Editing a nanobody against a winged helix DNA-binding protein

The starting design is a 115-residue nanobody that sits with all three CDRs against a winged helix DNA-binding domain-containing protein from Alphaproteobacteria. Every structure and every effect on binding described here comes from computation, not experiment.

Starting design: QVQLVESGGGLVQAGGSLRLSCAASGFTVSKYFMAWYRQAPGKEREWVAAIFGDGSITKYADSVKGRFTISRDNAKNTVYLQMNSLKPEDTAVYYCYVSLRTPYWGQGTQVTVSA

Target: MVSDMTEEQPDRIIHQPVRTRIMAALFPLDPGAMLEFRDLKILTGASDGNLGGHITALEKARYIEVIKDFKAKRPRTRLMLSAEGRKAFDAYRTFLRALLDDGG

Backbone model:
């Protein structure tokens, strides 16, 4: 298994500026709490298309759950962090801390 | 039960200042994304400012950057919007917002800025 070899490399799905910001925004929330697409636009500063693509990448990795429904006949997209995503972001944070502590 | 109660609105001359408060109950403000929105007559509700995490992340709409400051007092479970250098264009009903499992909105507080 190659899991122990990834300790020295950042999670390639998370290690992208917008996706890191999405994960960082969801991580401190209580389990079951959600953010809407518009909340993430505010937090990331990304355009609609760019943000949508990054959300899809995180969903395919199973790091987030995406709930699409309608409110007052308008589409609504809400996101929450999955258990797998929480574990992955914890590992990513540990990687970053180790990198910074190793200094150069 | 979740409640957001805005206060601090009123009539002020251009160049003046106001501080809006959003007293929250039914959840802990320090854990969630919270924001101020505003709606002028005949216009769509627009985002103004947001605060997230331990308060270290704040964001502002371009139209208010440098003039407005969002903050919170976790002990009072209250979010604030300090509005300085007010302009007539800032006239609107200001709403407090939180995203939990679903979004919640306050009833709004009127801010009127006269020339």

Numbering runs sequentially along each chain, not by an antibody scheme. On one side of the site, the target's helices present A25, I42 and L43, which the binder covers with F33, F52, K59 and the framework residue W47. Binder F33 also rests on target L35 and D39. Along the target loop between the helices, CDR1 meets D30, with a salt bridge from K31 and a hydrogen bond from Y32.

CDR3 takes the rest. Its Y97 and S99 hydrogen-bond to target D39, while S99 and the main chain of L100 bond to the backbone of target M34. Binder R101 lies against target G32 and bonds through its backbone to target R78, and binder P103 leans on target E36. Each step edits the best design so far, the incumbent.

1. F33Y, F52Y, Y97I and S99W together are predicted to make the binder far less potent than the incumbent. The variant cannot be placed on the target with confidence, so we have only the old contacts to reason from. Isoleucine cannot keep the hydrogen bond from Y97 to target D39, and tryptophan may crowd the spot where serine meets the target backbone. No single edit can be blamed, and none is kept.

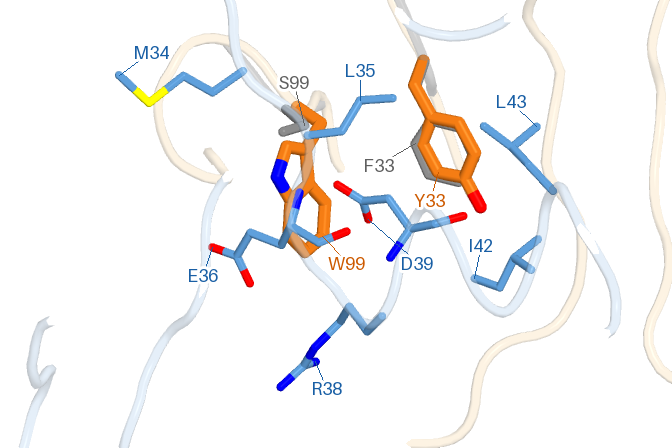
S99W and F33Y laid onto the starting pose near target M34, L35 and D39, with old side chains gray, new ones orange and target residues blue. In every panel, a dashed line is a polar contact in that particular model; only those that persist from model to model count as bonds in the text.

2. With K31E, F33Y, S99W and T102Y, computed binding weakens sharply, and the starting design stays. Again no reliable pose emerges. In the original arrangement, glutamate at binder position 31 would face target D30, replacing a salt bridge with like charges. F33Y and S99W are shared with step 1, which makes them suspects without separating their effects.

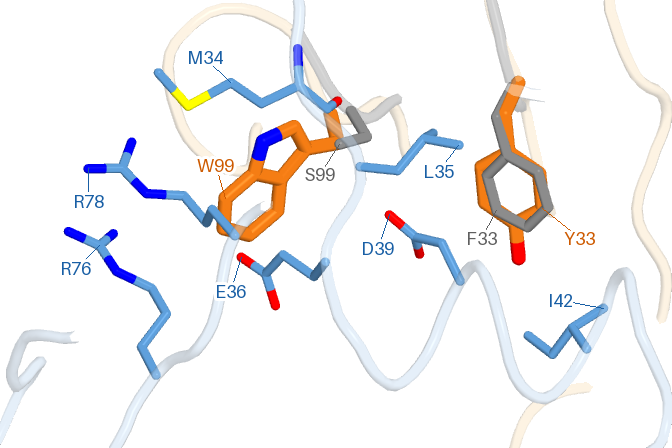
F33Y and S99W laid onto the starting pose, with target M34, L35, D39 and I42.

3. As for A50S, F52A, R101G and P103K, modelled binding suffers badly, and the set is dropped. The binder's position becomes uncertain. Alanine removes most of the side chain that covered target A25 and L43, while gaining a glycine and losing a proline could loosen CDR3. Either may contribute, but the edits cannot be disentangled.

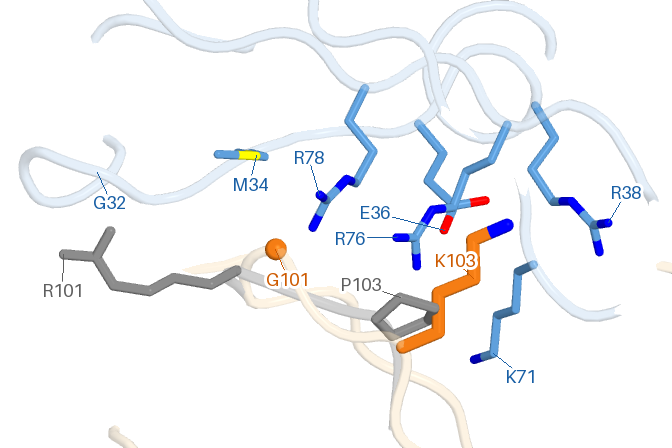
R101G and P103K laid onto the starting pose, with target G32, E36, K71 and R78.

4. Following Y97S and S99H, the target is expected to be bound far worse than by the incumbent, which stands. Both original side chains hydrogen-bond to target D39, and the variant has no trustworthy pose to show what replaces them. Serine is probably too short to reach from position 97, and histidine may be too large for 99.

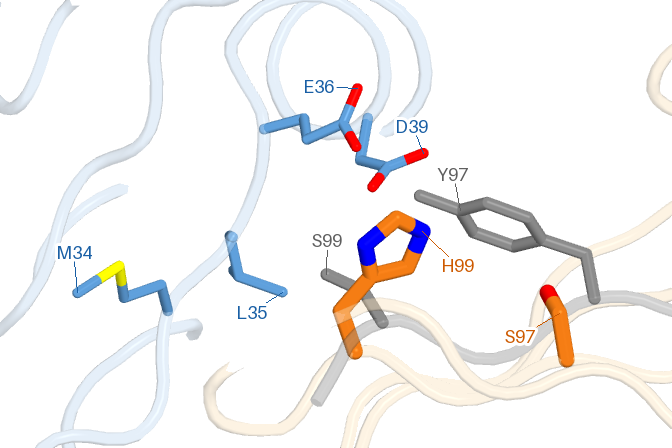
S99H and Y97S beside target M34, L35, E36 and D39.

5. F33L alone is predicted to render the binder much less potent, and it is not kept. The phenylalanine lies in the middle of the site, against target L35, D39, I42 and L43, and with leucine the complex is no longer modelled with confidence. Hydrophobicity alone is apparently not enough here; a shorter, branched side chain may fit this surface poorly.

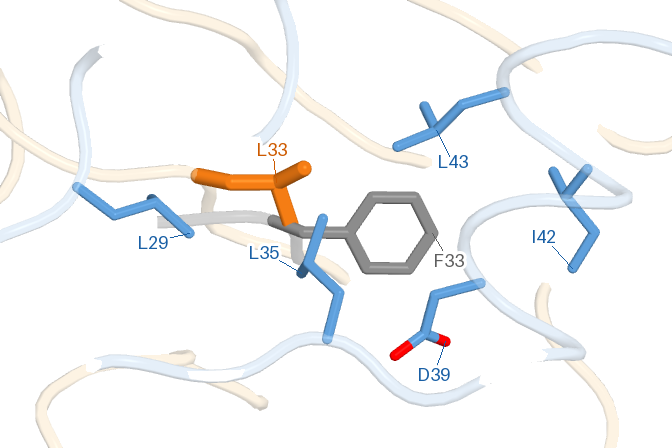
F33L among target L29, L35, D39, I42 and L43.

6. With F33M, I57E, L100R and P103E, predicted binding holds about steady, so the incumbent remains. Binder M33 keeps target L35 and D39 but gives up I42 and L43, while binder E57 has no lasting contact and R100 preserves the backbone bond. Binder E103 forms salt bridges with target R38 and K71, though close to the like-charged E36, and binder T102 gains a hydrogen bond to target R76. Gains and losses may cancel. In this company at least, position 33 can do without a ring, perhaps because methionine is longer and more adaptable than leucine.

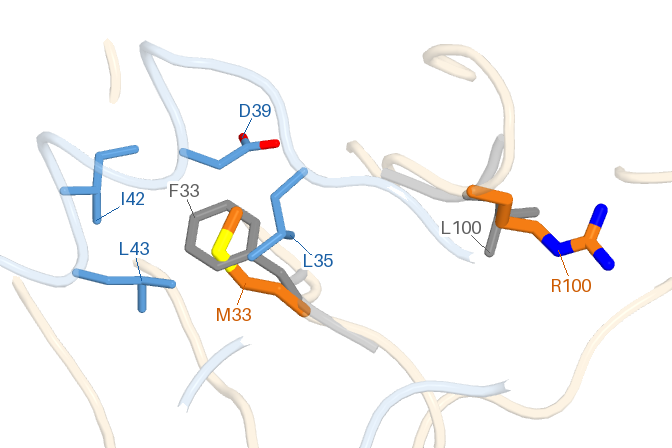
F33M and L100R, with target L35, D39, I42 and L43.

7. In the case of F52P, I57V, S99A and R101D, computed binding suffers, and the edits are discarded. Binder P52 holds target L43 but loses A25, and V57 loses a glancing contact with that leucine. Binder A99 cannot make the serine's hydrogen bonds. Binder D101 keeps the backbone bond to target R78 but leaves G32. Several small losses coincide, and we cannot say which matters.

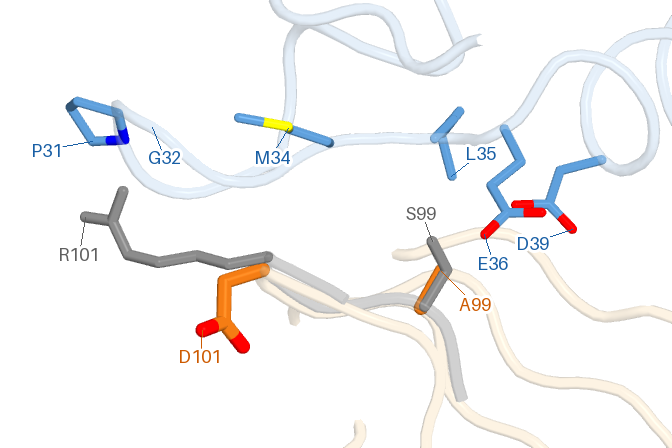
R101D and S99A near target G32, M34, L35 and D39.

8. Following F52V, the target is predicted to be bound far better, and this variant becomes the incumbent. Valine sits on target L43, without the phenylalanine's packing against A25. Elsewhere, binder K31 trades its salt bridge with target D30 for a bond between their backbones, and binder R101 comes off target G32. A compact hydrophobic side chain may let the binder settle more comfortably, although the contacts hardly explain so large a gain.

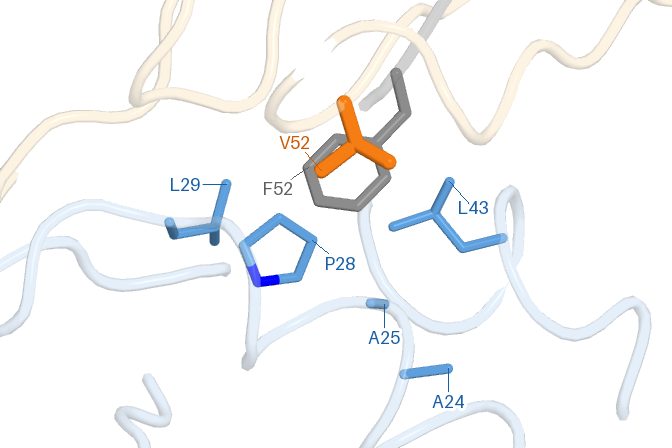
F52V with target A24, A25, P28, L29 and L43.

9. I57E, S99I, L100R and R101K are expected to leave the binder far less potent than the incumbent, and none goes forward. There is no dependable pose to inspect. I57E and L100R were tolerated in step 6, albeit in another background, and R101K conserves the charge. Suspicion therefore falls on S99I, which puts a branched side chain next to the target backbone at M34.

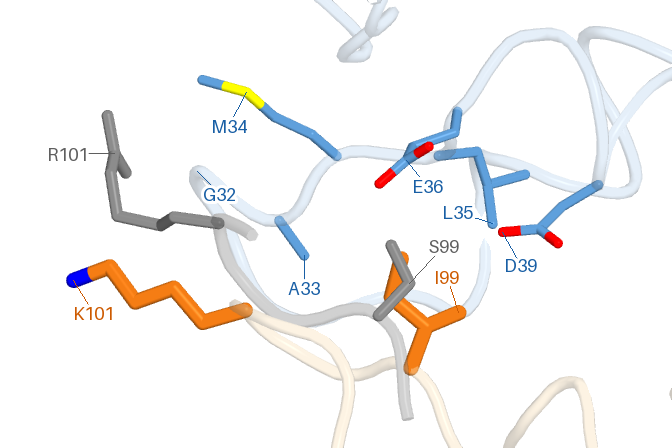
S99I and R101K along target G32, M34, L35 and D39.

10. With K59N, modelled binding weakens, so the lysine stays. Asparagine makes a hydrogen bond to the backbone of target I42, but the lysine's packing against target L43 goes, as does that of binder K31 against target D30. The long aliphatic stem of lysine seems to be worth more on this hydrophobic patch than the new polar contact.

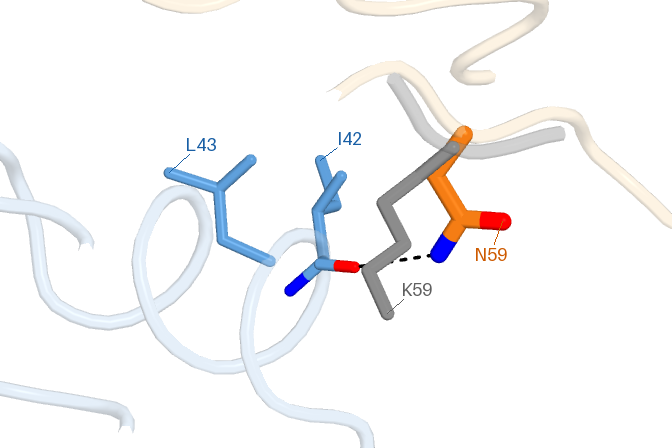
K59N beside target I42 and L43.

11. As for L100I and T102D, predicted binding improves, and both edits join the incumbent. Threonine only grazed target R76 and R78, whereas aspartate forms salt bridges with these strand arginines. Binder I100 retains the main-chain bond to target M34, and binder R101 now packs against that methionine. Charge complementarity is the likeliest explanation, though the isoleucine's share is not separated out.

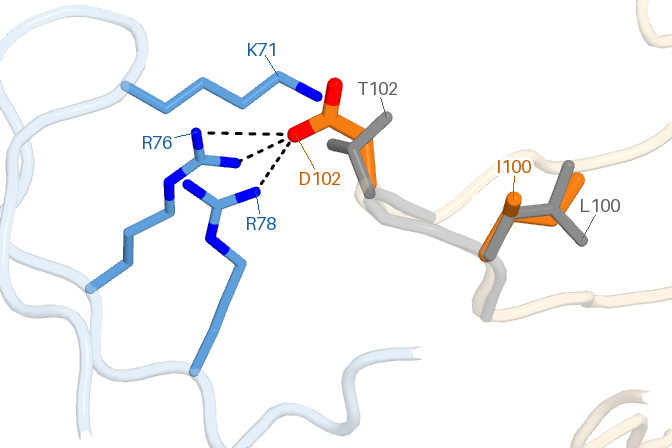
T102D and L100I, with target K71, R76 and R78.

12. Following K31R, the target is expected to be bound about as well as by the incumbent, which is retained. Arginine keeps the backbone bond and packing with target D30 and adds a salt bridge, while binder I57 comes to rest on target A25. The extra contacts bring no clear benefit, perhaps because a charge pair on a loop barely repays the cost of shedding water.

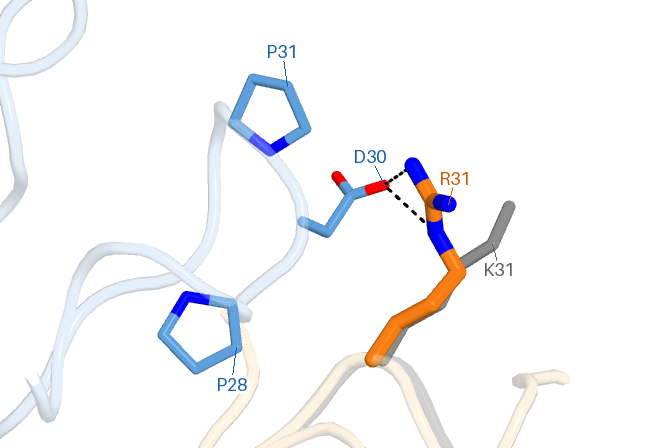
K31R near target P28, D30 and P31.

13. K31R and P103S are predicted to leave the binder about equally potent, and the incumbent is unchanged. Binder R31 again pairs with target D30. Where proline simply leaned on target E36, serine hydrogen-bonds to E36 and K71. Binder D102 switches its salt bridge from target R78 to K71 and comes close to the acidic E36. The polar network appears to be rearranged with little net gain.

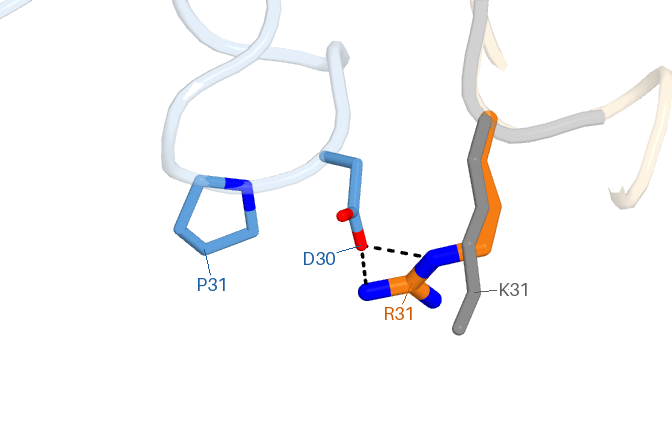
K31R beside target D30 and P31.

14. With K31R, S56Q, T58I and P103S, computed binding improves, and all four pass into the incumbent. Binder Q56 reaches target P28, where serine had no steady contact, while position 58 stays clear of the target. Binder R31 and D102 behave as in step 13, and S103 bonds to target R38 as well as E36 and K71. Binder I57 gains packing on target A25, and binder F33 loses it on target I42. Comparison with step 13 points to S56Q and T58I as a pair. The P28 contact is a plausible cause, but I58 could also help by shaping CDR2.

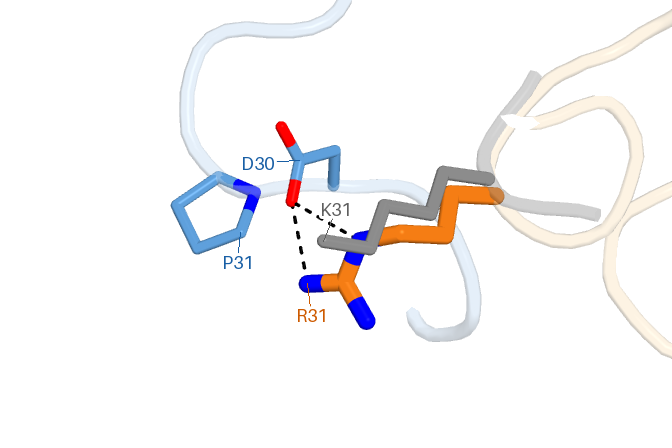
K31R in this four-edit variant, with target D30 and P31.

15. In the case of S99A, modelled binding is essentially unaffected, and the incumbent keeps its serine. Alanine loses the hydrogen bonds to target D39 and the M34 backbone and only brushes those residues and L35. So the hydroxyl looks dispensable. Set beside the variants carrying tryptophan, histidine or isoleucine here, this suggests that small size matters more at position 99 than hydrogen bonding.

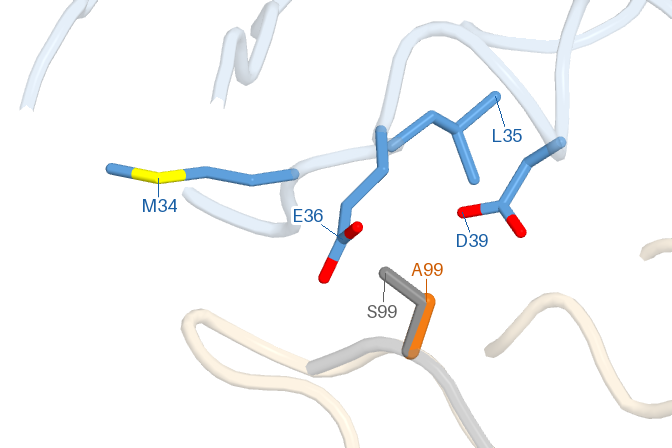
S99A next to target M34, L35, E36 and D39.

16. Following R31I, A50S, S99Y and R101E, the target is predicted to be bound far worse, and the incumbent stands. Binder I31 loses the salt bridge to target D30, while S50 and E101 keep their predecessors' contacts. Binder Y99 packs along target M34, L35 and E36 and bonds to E36, but the serine's bonds disappear. So do those from binder I100 to target M34 and from binder S103 to target E36. The tyrosine may be wedging CDR3 off the target loop, though it is not tested alone.

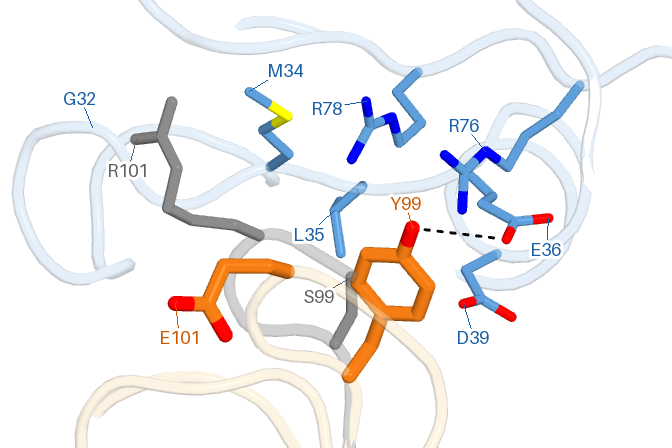
S99Y and R101E, with target M34, L35, E36 and R78.

17. Y32S and A50V are expected to leave potency about where it is, and neither is adopted. Binder S32 gives up the tyrosine's hydrogen bond to target D30 and its packing on D30 and A33, and merely skims target L29. Binder V50 lightly touches target I42 and L43. New hydrogen bonds, from binder K59 to the target I42 backbone and from the binder S103 backbone to target K71, may offset the loss.

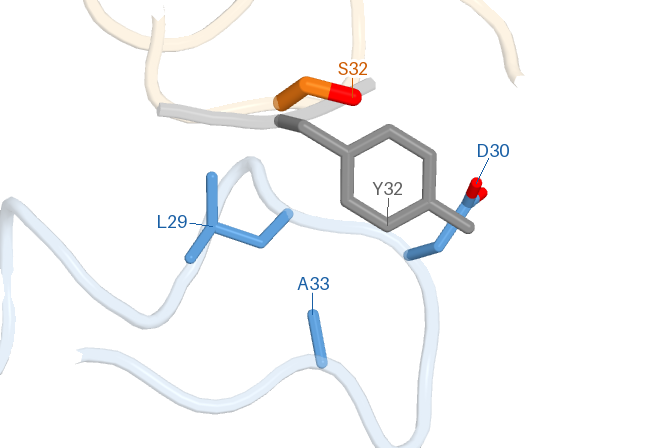
Y32S near target L29, D30 and A33.

The best design overall is that of step 14, which carries K31R, F52V, S56Q, T58I, L100I, T102D and P103S. Its interface is modelled with confidence, and it is predicted to bind far better than the start.

Final design: QVQLVESGGGLVQAGGSLRLSCAASGFTVSRYFMAWYRQAPGKEREWVAAIVGDGQIIKYADSVKGRFTISRDNAKNTVYLQMNSLKPEDTAVYYCYVSIRDSYWGQGTQVTVSA

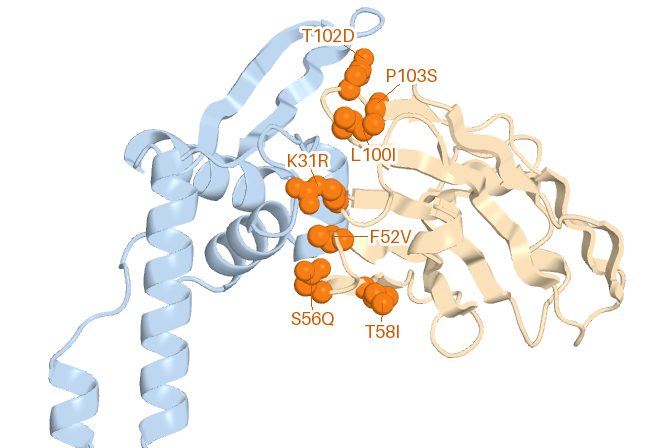
The final complex, with the target pale blue, the binder pale orange and the side chains that differ from the start as orange spheres.

Over the target's helical patch, the predictions favor nonpolar side chains of the right shape: phenylalanine at binder position 33, a compact valine at 52 and the long stem of lysine at 59, with the unedited W47 alongside. Valine at 52 is the clearest single gain. Methionine at 33 is tolerated in one combination, whereas leucine at 33 and asparagine at 59 each weaken predicted binding. Glutamine at 56, introduced with isoleucine at 58, extends the interface to target P28.

Along the target loop, the predictions favor preserving the main-chain bonds from binder 31 to target D30 and from binder 100 to target M34, with binder Y97 still meeting target D39. Position 99 should stay as small as serine or alanine, since every variant with something larger there fares far worse, though always alongside other edits. Facing the target's basic strand residues, aspartate is favored at binder 102, with isoleucine at 100, and serine is acceptable at 103. Lysine and arginine serve about equally at 31, and an extra salt bridge or hydrogen bond is not in itself a reason to expect tighter binding.